# Designing a nanobody against a Bacillota sorting-domain protein

The target was a Por secretion system C-terminal sorting domain-containing protein from Bacillota, possibly just one domain of it: MITAFSELNKEPAVEVTVNGMKMDITATPVAGTSIKTIEVLKDGASLKKVNYKSSYSYTANSAGVYTVKVTSSNKDVTTKEVTIE

The starting nanobody, numbered sequentially along the chain like the target: QVQLQESGGGLVQAGGSLRLSCAASGTIFSIYNFGWYRQAPGKQREWVAGILDTGKTKYADFVKGRFTISRDNAKNTVFLQMNSLKPEDTAVYYCNRRSSGRGTYNDPWGKGTQVTVSS

Predicted starting complex, target first:
Amino acid sequence: MITAFSELNKEPAVEVTVNGMKMDITATPVAGTSIKTIEVLKDGASLKKVNYKSSYSYTANSAGVYTVKVTSSNKDVTTKEVTIE
Amino acid sequence: QVQLQESGGGLVQAGGSLRLSCAASGTIFSIYNFGWYRQAPGKQREWVAGILDTGKTKYADFVKGRFTISRDNAKNTVFLQMNSLKPEDTAVYYCNRRSSGRGTYNDPWGKGTQVTVSS
């Protein structure tokens, strides 16, 4: 299986590390692009959106399933679910 | 809990068309990306097409304009329109909340929907 096509390399890479209520988000853009936004959502509602940062730490105030949405300068989007317990 | 249900497969002659559906529940559909994948007997699962929450689409090279991925946020459904089908397109087709083959989600795969293209 070939898992890397040119189109597959356009989305930013996103890593999330959870320690307690804190999520540490690191976004790595594809070459020739930059990170436009990092957004944290719960239940479809935006809780925090930061611009022009490739990393961000968000501290949740409740347990649950959160969504991290990272948008790159070429408008590609990576979305990752994060569980806070 | 997210649940994805594939449907619309069947037996079709080469040159024919099928439209696959992927109904999603247990998630907020509009904020996620989706992709279609396929697995033929004895082969590894391979990416077919992806669609972002913005509507931007991506396709594997073997598609060559024959397939179109789309989404309907009001129906919580992703579609794959498959035209000019060939026997080599015979496979079980799956959807997943990944627009590409890079896996950052651990969603389980569904049962898929069988597409069989006869010569």

Nothing was measured in a lab: every structure and every effect on binding is a model's prediction.

Round 1. With I28T in the binder's CDR1, the predicted complex seemed more loosely bound than the starting design. The swap made a greasy side chain smaller and more polar, but neither version could be placed reliably on the target, so contacts offered no explanation.

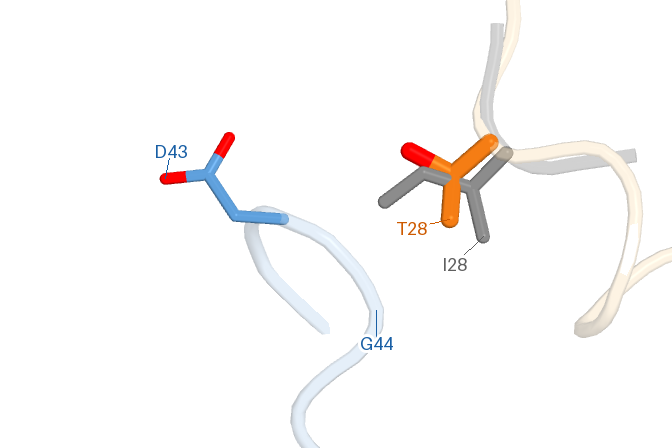
I28T near target Asp43 and Gly44, with the old side chain gray, the new one orange and the target's residues blue. Each close-up shows one of several predicted models, with close polar atoms joined by dashes; the text follows the consensus of the predictions, so the two can differ.

Round 2. In simulations, the CDR2 variant Y59M was predicted to bind less favorably than the starting design. An aromatic ring became a flexible chain, and the binding position remained too uncertain to say why that hurt.

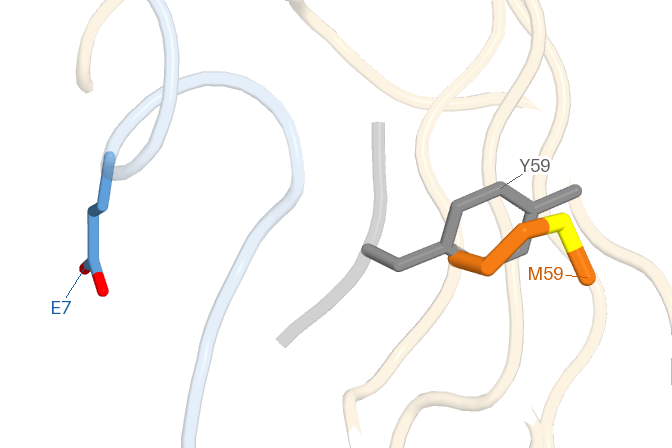
Y59M with target Glu7.

Round 3. For I28V+Y59F, the computed outcome was roughly flat, and the starting design stayed as the current lead. There was still no dependable pose. Keeping position 28 hydrophobic and position 59 aromatic may have made these swaps easier to tolerate.

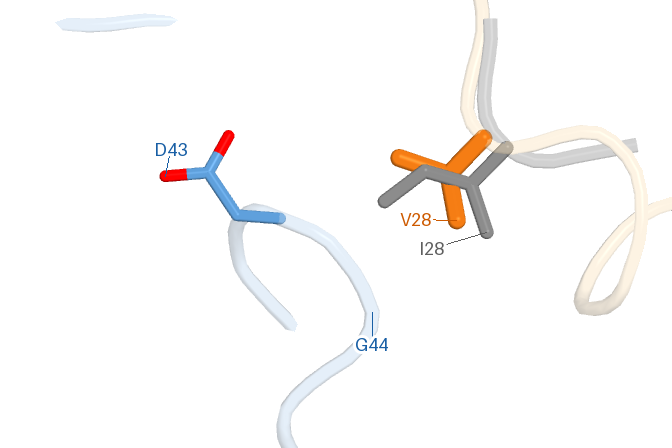
I28V with target Asp43 and Gly44.

Round 4. S99T, in CDR3, was predicted to strengthen binding and became the current lead. The nanobody now had a credible pose, with its Thr99 grazing Val77 and Thr79 on a target strand. Such light contact explained little, though branched threonine favors an extended backbone and may have helped the loop lie along that strand.

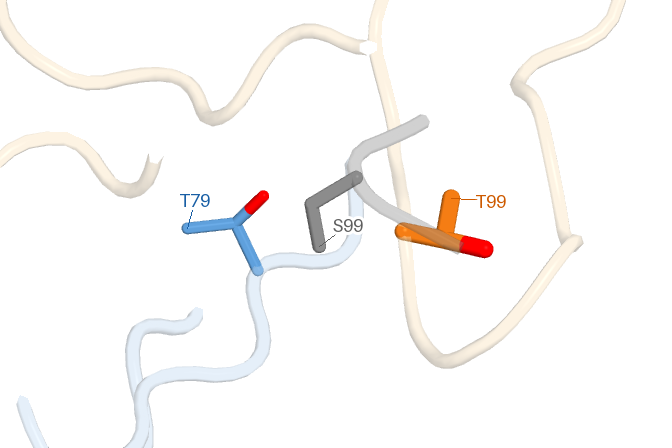
S99T beside target Thr79, with the old binder laid onto the new pose.

Round 5. What D53H+Y105F did in the model was reduce binding sharply. The binder's Asp53 had formed a salt bridge with target Lys69. Its Tyr105, in CDR3, had hydrogen-bonded to target Thr79 and the backbone of Thr79 and Lys80, while resting against Lys80 and Glu81. With both the charge and the hydroxyl gone, the pose became unreliable, and neither swap could be blamed alone.

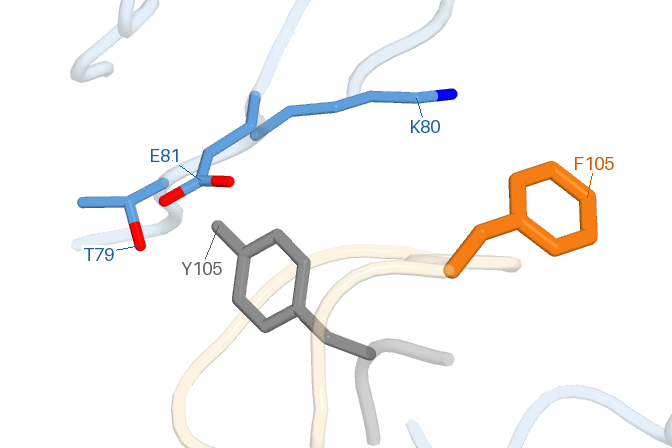
Y105F with target Thr79, Lys80 and Glu81.

Round 6. With K56P, the modelled complex seemed far more loosely bound. Lys56, in the binder's CDR2, had made a salt bridge with target Asp76 and a hydrogen bond to the backbone of target Asn74. Proline has no charge or hydrogen-bond donor and constrains the loop, any of which could explain why no clear pose survived.

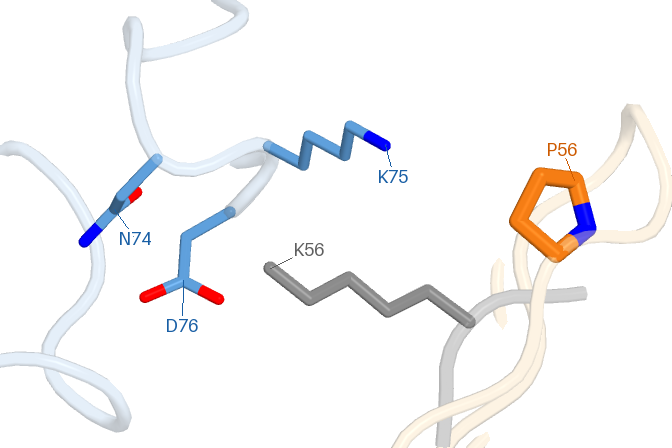
K56P with target Asn74, Lys75 and Asp76.

Round 7. The CDR3 variant R102K was predicted to bind less favorably than the current lead. The binder's Arg102 had only brushed target Leu8, yet lysine left the pose uncertain. Positive charge alone was apparently not enough, though that faint contact did not reveal why.

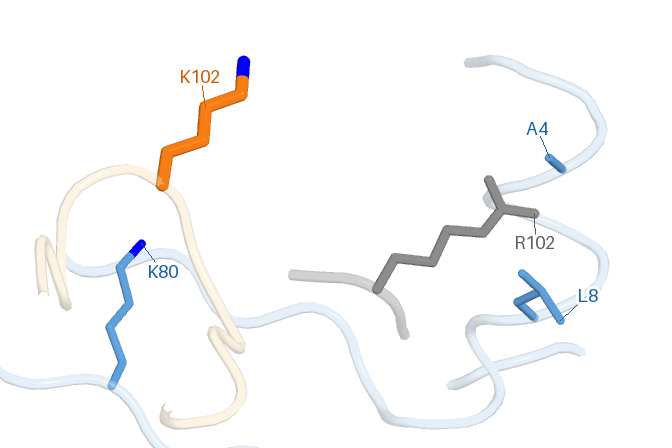
R102K near target Ala4, Leu8 and Lys80, with the variant laid onto the earlier design's pose.

Round 8. The computed outcome of L52Y was positive for binding, making it the current lead. In CDR2, Leu52 had leaned on target Asp76. Tyrosine kept that contact, reached target Val77 and Glu11, and hydrogen-bonded to Glu11, so a broad ring with a polar tip seemed to suit this partly acidic patch. The binder's Asn33 also gained a hydrogen bond to target Thr79, while its Lys58 lost a salt bridge with Glu11.

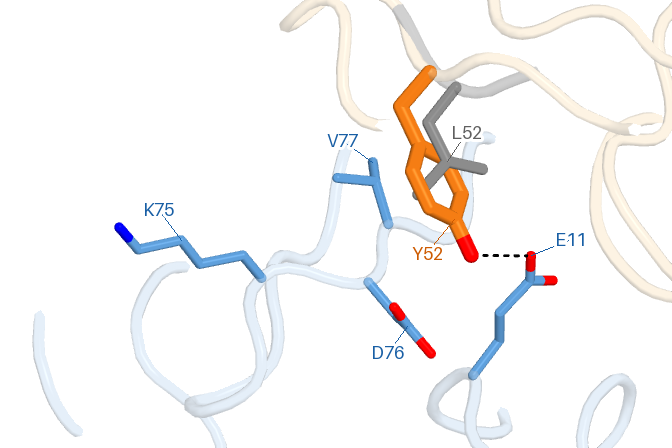
L52Y with target Glu11, Lys75, Asp76 and Val77.

Round 9. D53S+S100G+N106D was expected to strengthen binding and was carried forward. The binder's Ser53 gave up the salt bridge to target Lys69, its Gly100 lost serine's hydrogen bond to target Glu11, and position 106 had no lasting contact before or after. But the pose shifted: binder Thr99 formed a backbone-to-backbone hydrogen bond with target Thr79, Thr54 settled against target Val77, and Lys58 regained Glu11. A closer fit along the strand may have outweighed the losses, although no single swap could take the credit.

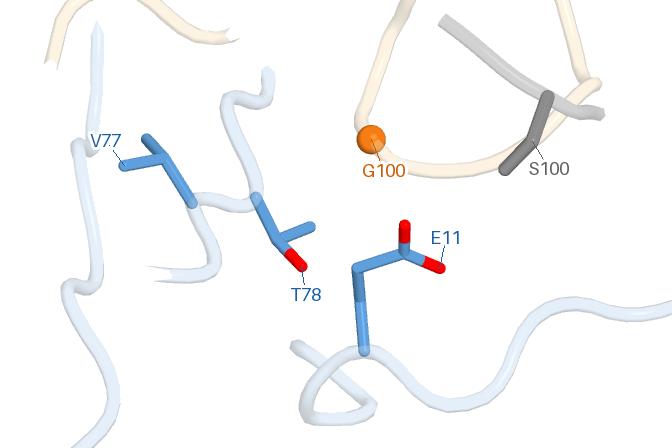
S100G with target Glu11, Val77 and Thr78, with the old binder laid onto the new pose.

Round 10. Y52W+T54W cut predicted binding drastically. The binder's Tyr52 had touched target Glu11, Asp76 and Val77, while its Thr54 had hydrogen-bonded to the backbone of target Lys75 and nestled against Lys75 and Val77. The variant had no trustworthy pose, perhaps because two tryptophans overcrowded this stretch of CDR2.

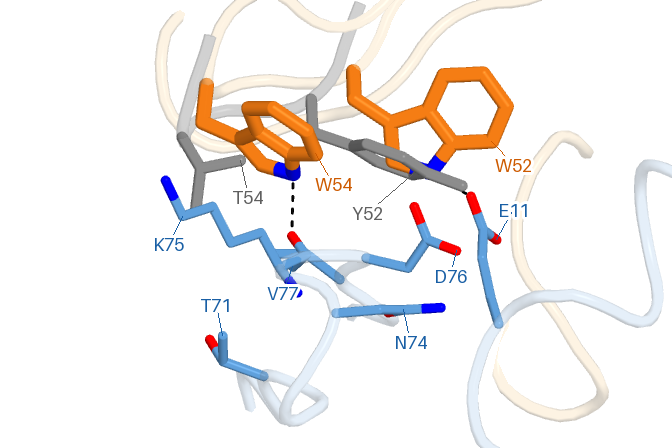
Y52W+T54W with target Glu11, Lys75, Asp76 and Val77.

Round 11. With F34W+G101F, the modelled complex seemed more tightly bound, and this became the current lead. Binder position 34, in CDR1, made no persistent target contact either way, and Phe101 in CDR3 kept glycine's backbone hydrogen bond to target Glu11. The binder's Arg102 added its own backbone bond to Glu11, as Tyr52 and Lys58 let go of it. The swaps may have shaped the loops, but the contacts did not clearly account for the gain.

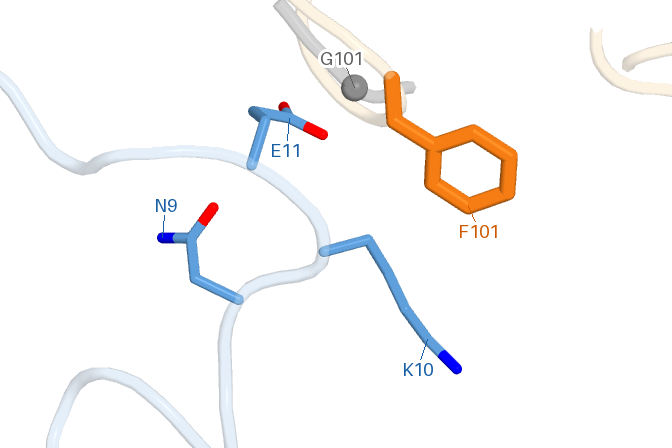
G101F with target Asn9, Lys10 and Glu11.

Round 12. In simulations, Y52I was predicted to bind far less favorably than the current lead. Isoleucine still touched target Asp76 and Val77, but its neighbors suffered: binder Thr54 and Lys56 stopped packing against target Lys75, and Lys58 lost a salt bridge with Asp76. The tyrosine ring probably helped position the rest of CDR2.

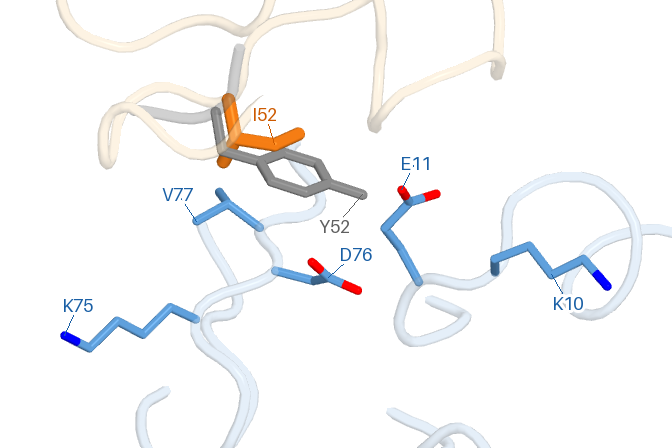
Y52I with target Lys10, Glu11, Lys75, Asp76 and Val77.

Round 13. For R97Y, the computed outcome was strongly negative. Arg97, in the binder's CDR3, had formed a salt bridge with target Glu81, whereas tyrosine found no stable partner. The pose moved, breaking the backbone bonds from binder Thr99 to target Thr79 and from Phe101 to target Glu11. New contacts, including binder Tyr52's return to Glu11, did not compensate, suggesting that the salt bridge anchored the loop.

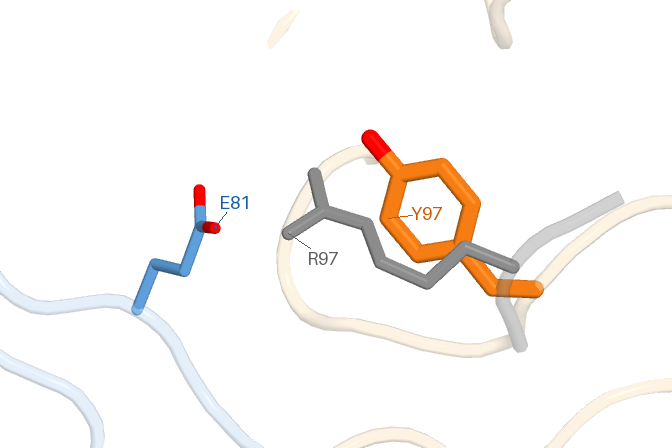
R97Y with target Glu81.

Round 14. T99W was predicted to weaken binding. Tryptophan kept the backbone bond to target Thr79, and binder Tyr52 again reached target Glu11, but binder Arg102 lost its backbone bond there. Since threonine had also beaten serine, a compact, branched side chain seemed the best fit of the three.

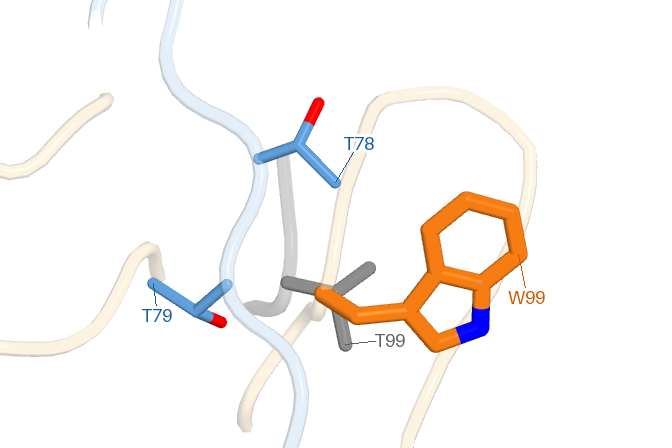
T99W with target Thr78 and Thr79.

Round 15. R97Y+Y105S greatly reduced modelled binding. Neither new residue held the target, so the binder lost both Arg97's salt bridge to Glu81 and Tyr105's hydrogen bonds to Thr79 and Lys80. The pose shifted, and binder Tyr32 came off target Thr67. R97Y had been very costly alone, so the serine's share was unclear.

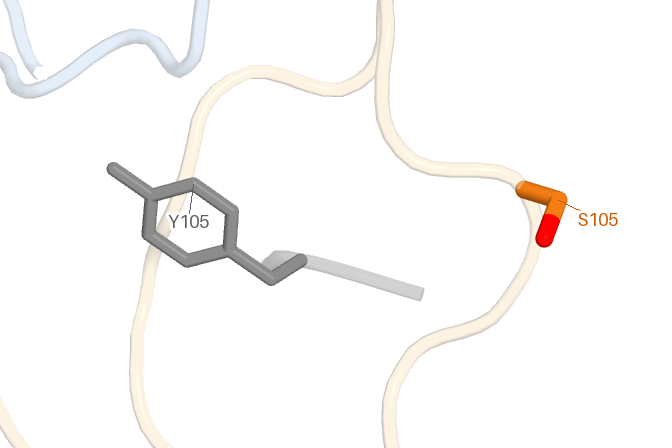
Y105S with the old binder laid onto the new pose and no target residue close enough to draw.

Round 16. With Y52P+Y105L, the predicted complex seemed much looser. The binder's Pro52 touched target Val77 but no longer Asp76, and its Leu105 kept none of tyrosine's contacts with target Thr79, Lys80 and Glu81. Both losses were plausible causes, since neither replacement offered an aromatic face or a hydroxyl.

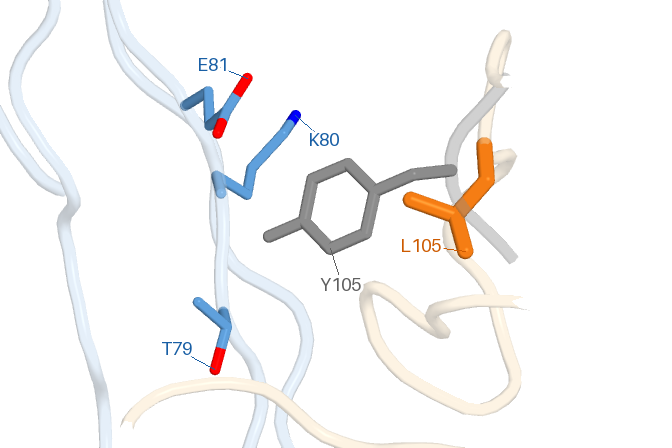
Y105L with target Thr79, Lys80 and Glu81.

Round 17. The I31Q+F101Y variant was expected to bind far less favorably than the current lead. In CDR1, Ile31 had sat against target Thr67, whereas glutamine only skimmed it and several neighbors. Binder Tyr101 lost the backbone bond to target Glu11, and binder Thr99 and Tyr105 lost hydrogen bonds to the target strand. Added polarity at either position may have unsettled the fit.

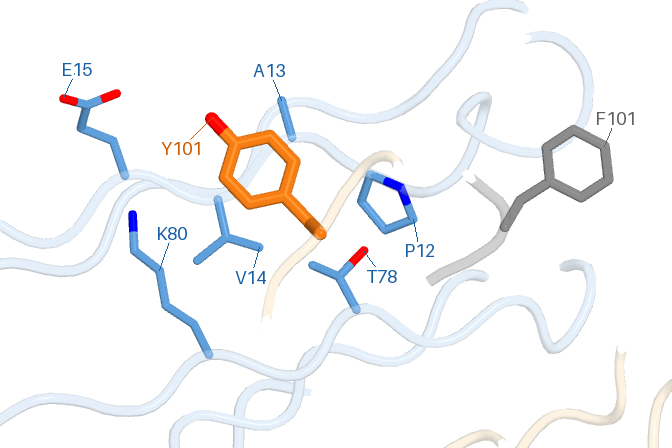
F101Y near target Pro12 through Glu15, Thr78 and Lys80, with the old binder laid onto the new pose.

Round 18. The computed outcome of R97E was heavily negative. A salt bridge with target Glu81 became two negative charges side by side. The pose shifted, costing binder Thr99 and Arg102 their backbone bonds to the target. Repulsion probably contributed, but neutral tyrosine had also fared very poorly, pointing to a need for the positive charge itself.

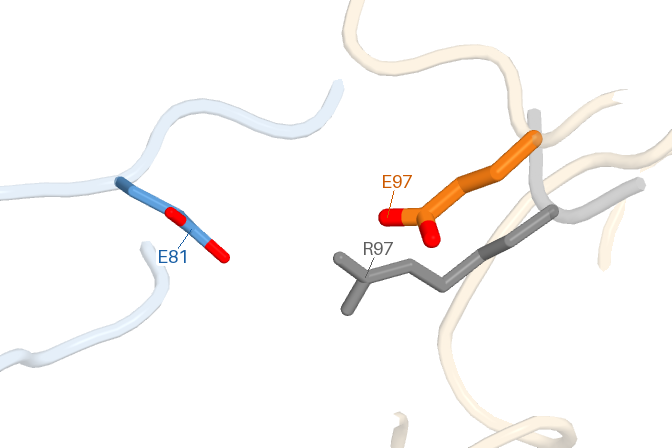
R97E with target Glu81.

Round 19. Y32R+F101M was expected to weaken binding substantially. Tyr32, in the binder's CDR1, had hydrogen-bonded to target Thr67 and Glu81 and lain against Thr67 and Thr79. Arginine traded all that for a salt bridge with Glu81, while binder Met101 kept the backbone bond to target Glu11. The lost tyrosine contacts were the visible suspect, though the swaps were not tested separately.

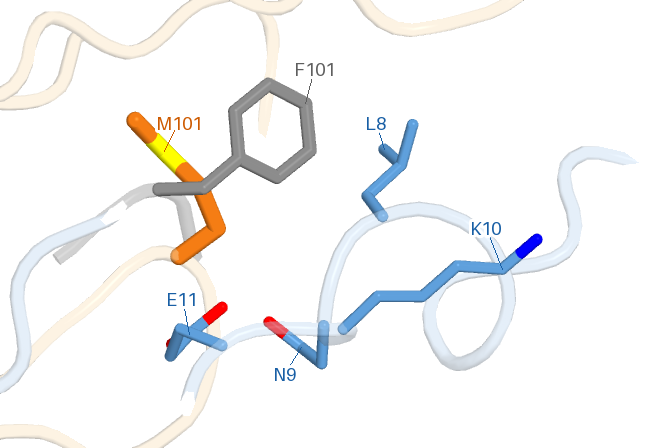
F101M with target Leu8, Asn9, Lys10 and Glu11.

The best design was the one from round 11, carrying F34W+L52Y+D53S+S99T+S100G+G101F+N106D. It had a confidently modelled interface and was predicted to bind far better than the start.

Its sequence: QVQLQESGGGLVQAGGSLRLSCAASGTIFSIYNWGWYRQAPGKQREWVAGIYSTGKTKYADFVKGRFTISRDNAKNTVFLQMNSLKPEDTAVYYCNRRTGFRGTYDDPWGKGTQVTVSS

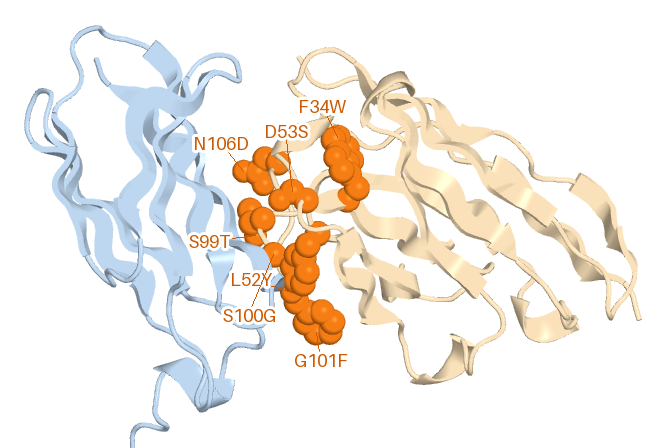
The final complex, with the target pale blue, the binder pale orange and side chains that differ from the start as orange spheres.

The predictions favor a binder that follows the target's strand from Lys75 to Glu81 and grips both ends with positive charge: Lys56 and Lys58 against target Asp76, and Arg97 against target Glu81. Between them, they favor binder Tyr52 over target Asp76 and Val77, and a compact Thr99 whose backbone pairs with target Thr79.

The favored design also uses binder Tyr32 and Tyr105 to combine packing with hydrogen bonds around target Thr67, Thr79 and Glu81, though both were only changed alongside other swaps. Its small, polar Asn33 and Thr54 bond to the target strand's backbone, its hydrophobic Ile28 and Ile31 rest on target Asp43, Gly44 and Thr67, and the backbone of its Phe101 and Arg102 holds target Glu11.

The predictions argue against a neutral or acidic residue at binder position 97, proline at 56, an aliphatic side chain at 52, lysine at 102, and tryptophan at 99 or at 52 and 54 together. They also discourage chasing single contacts: the bond from binder Tyr52 to target Glu11 reappeared in several variants predicted to bind worse.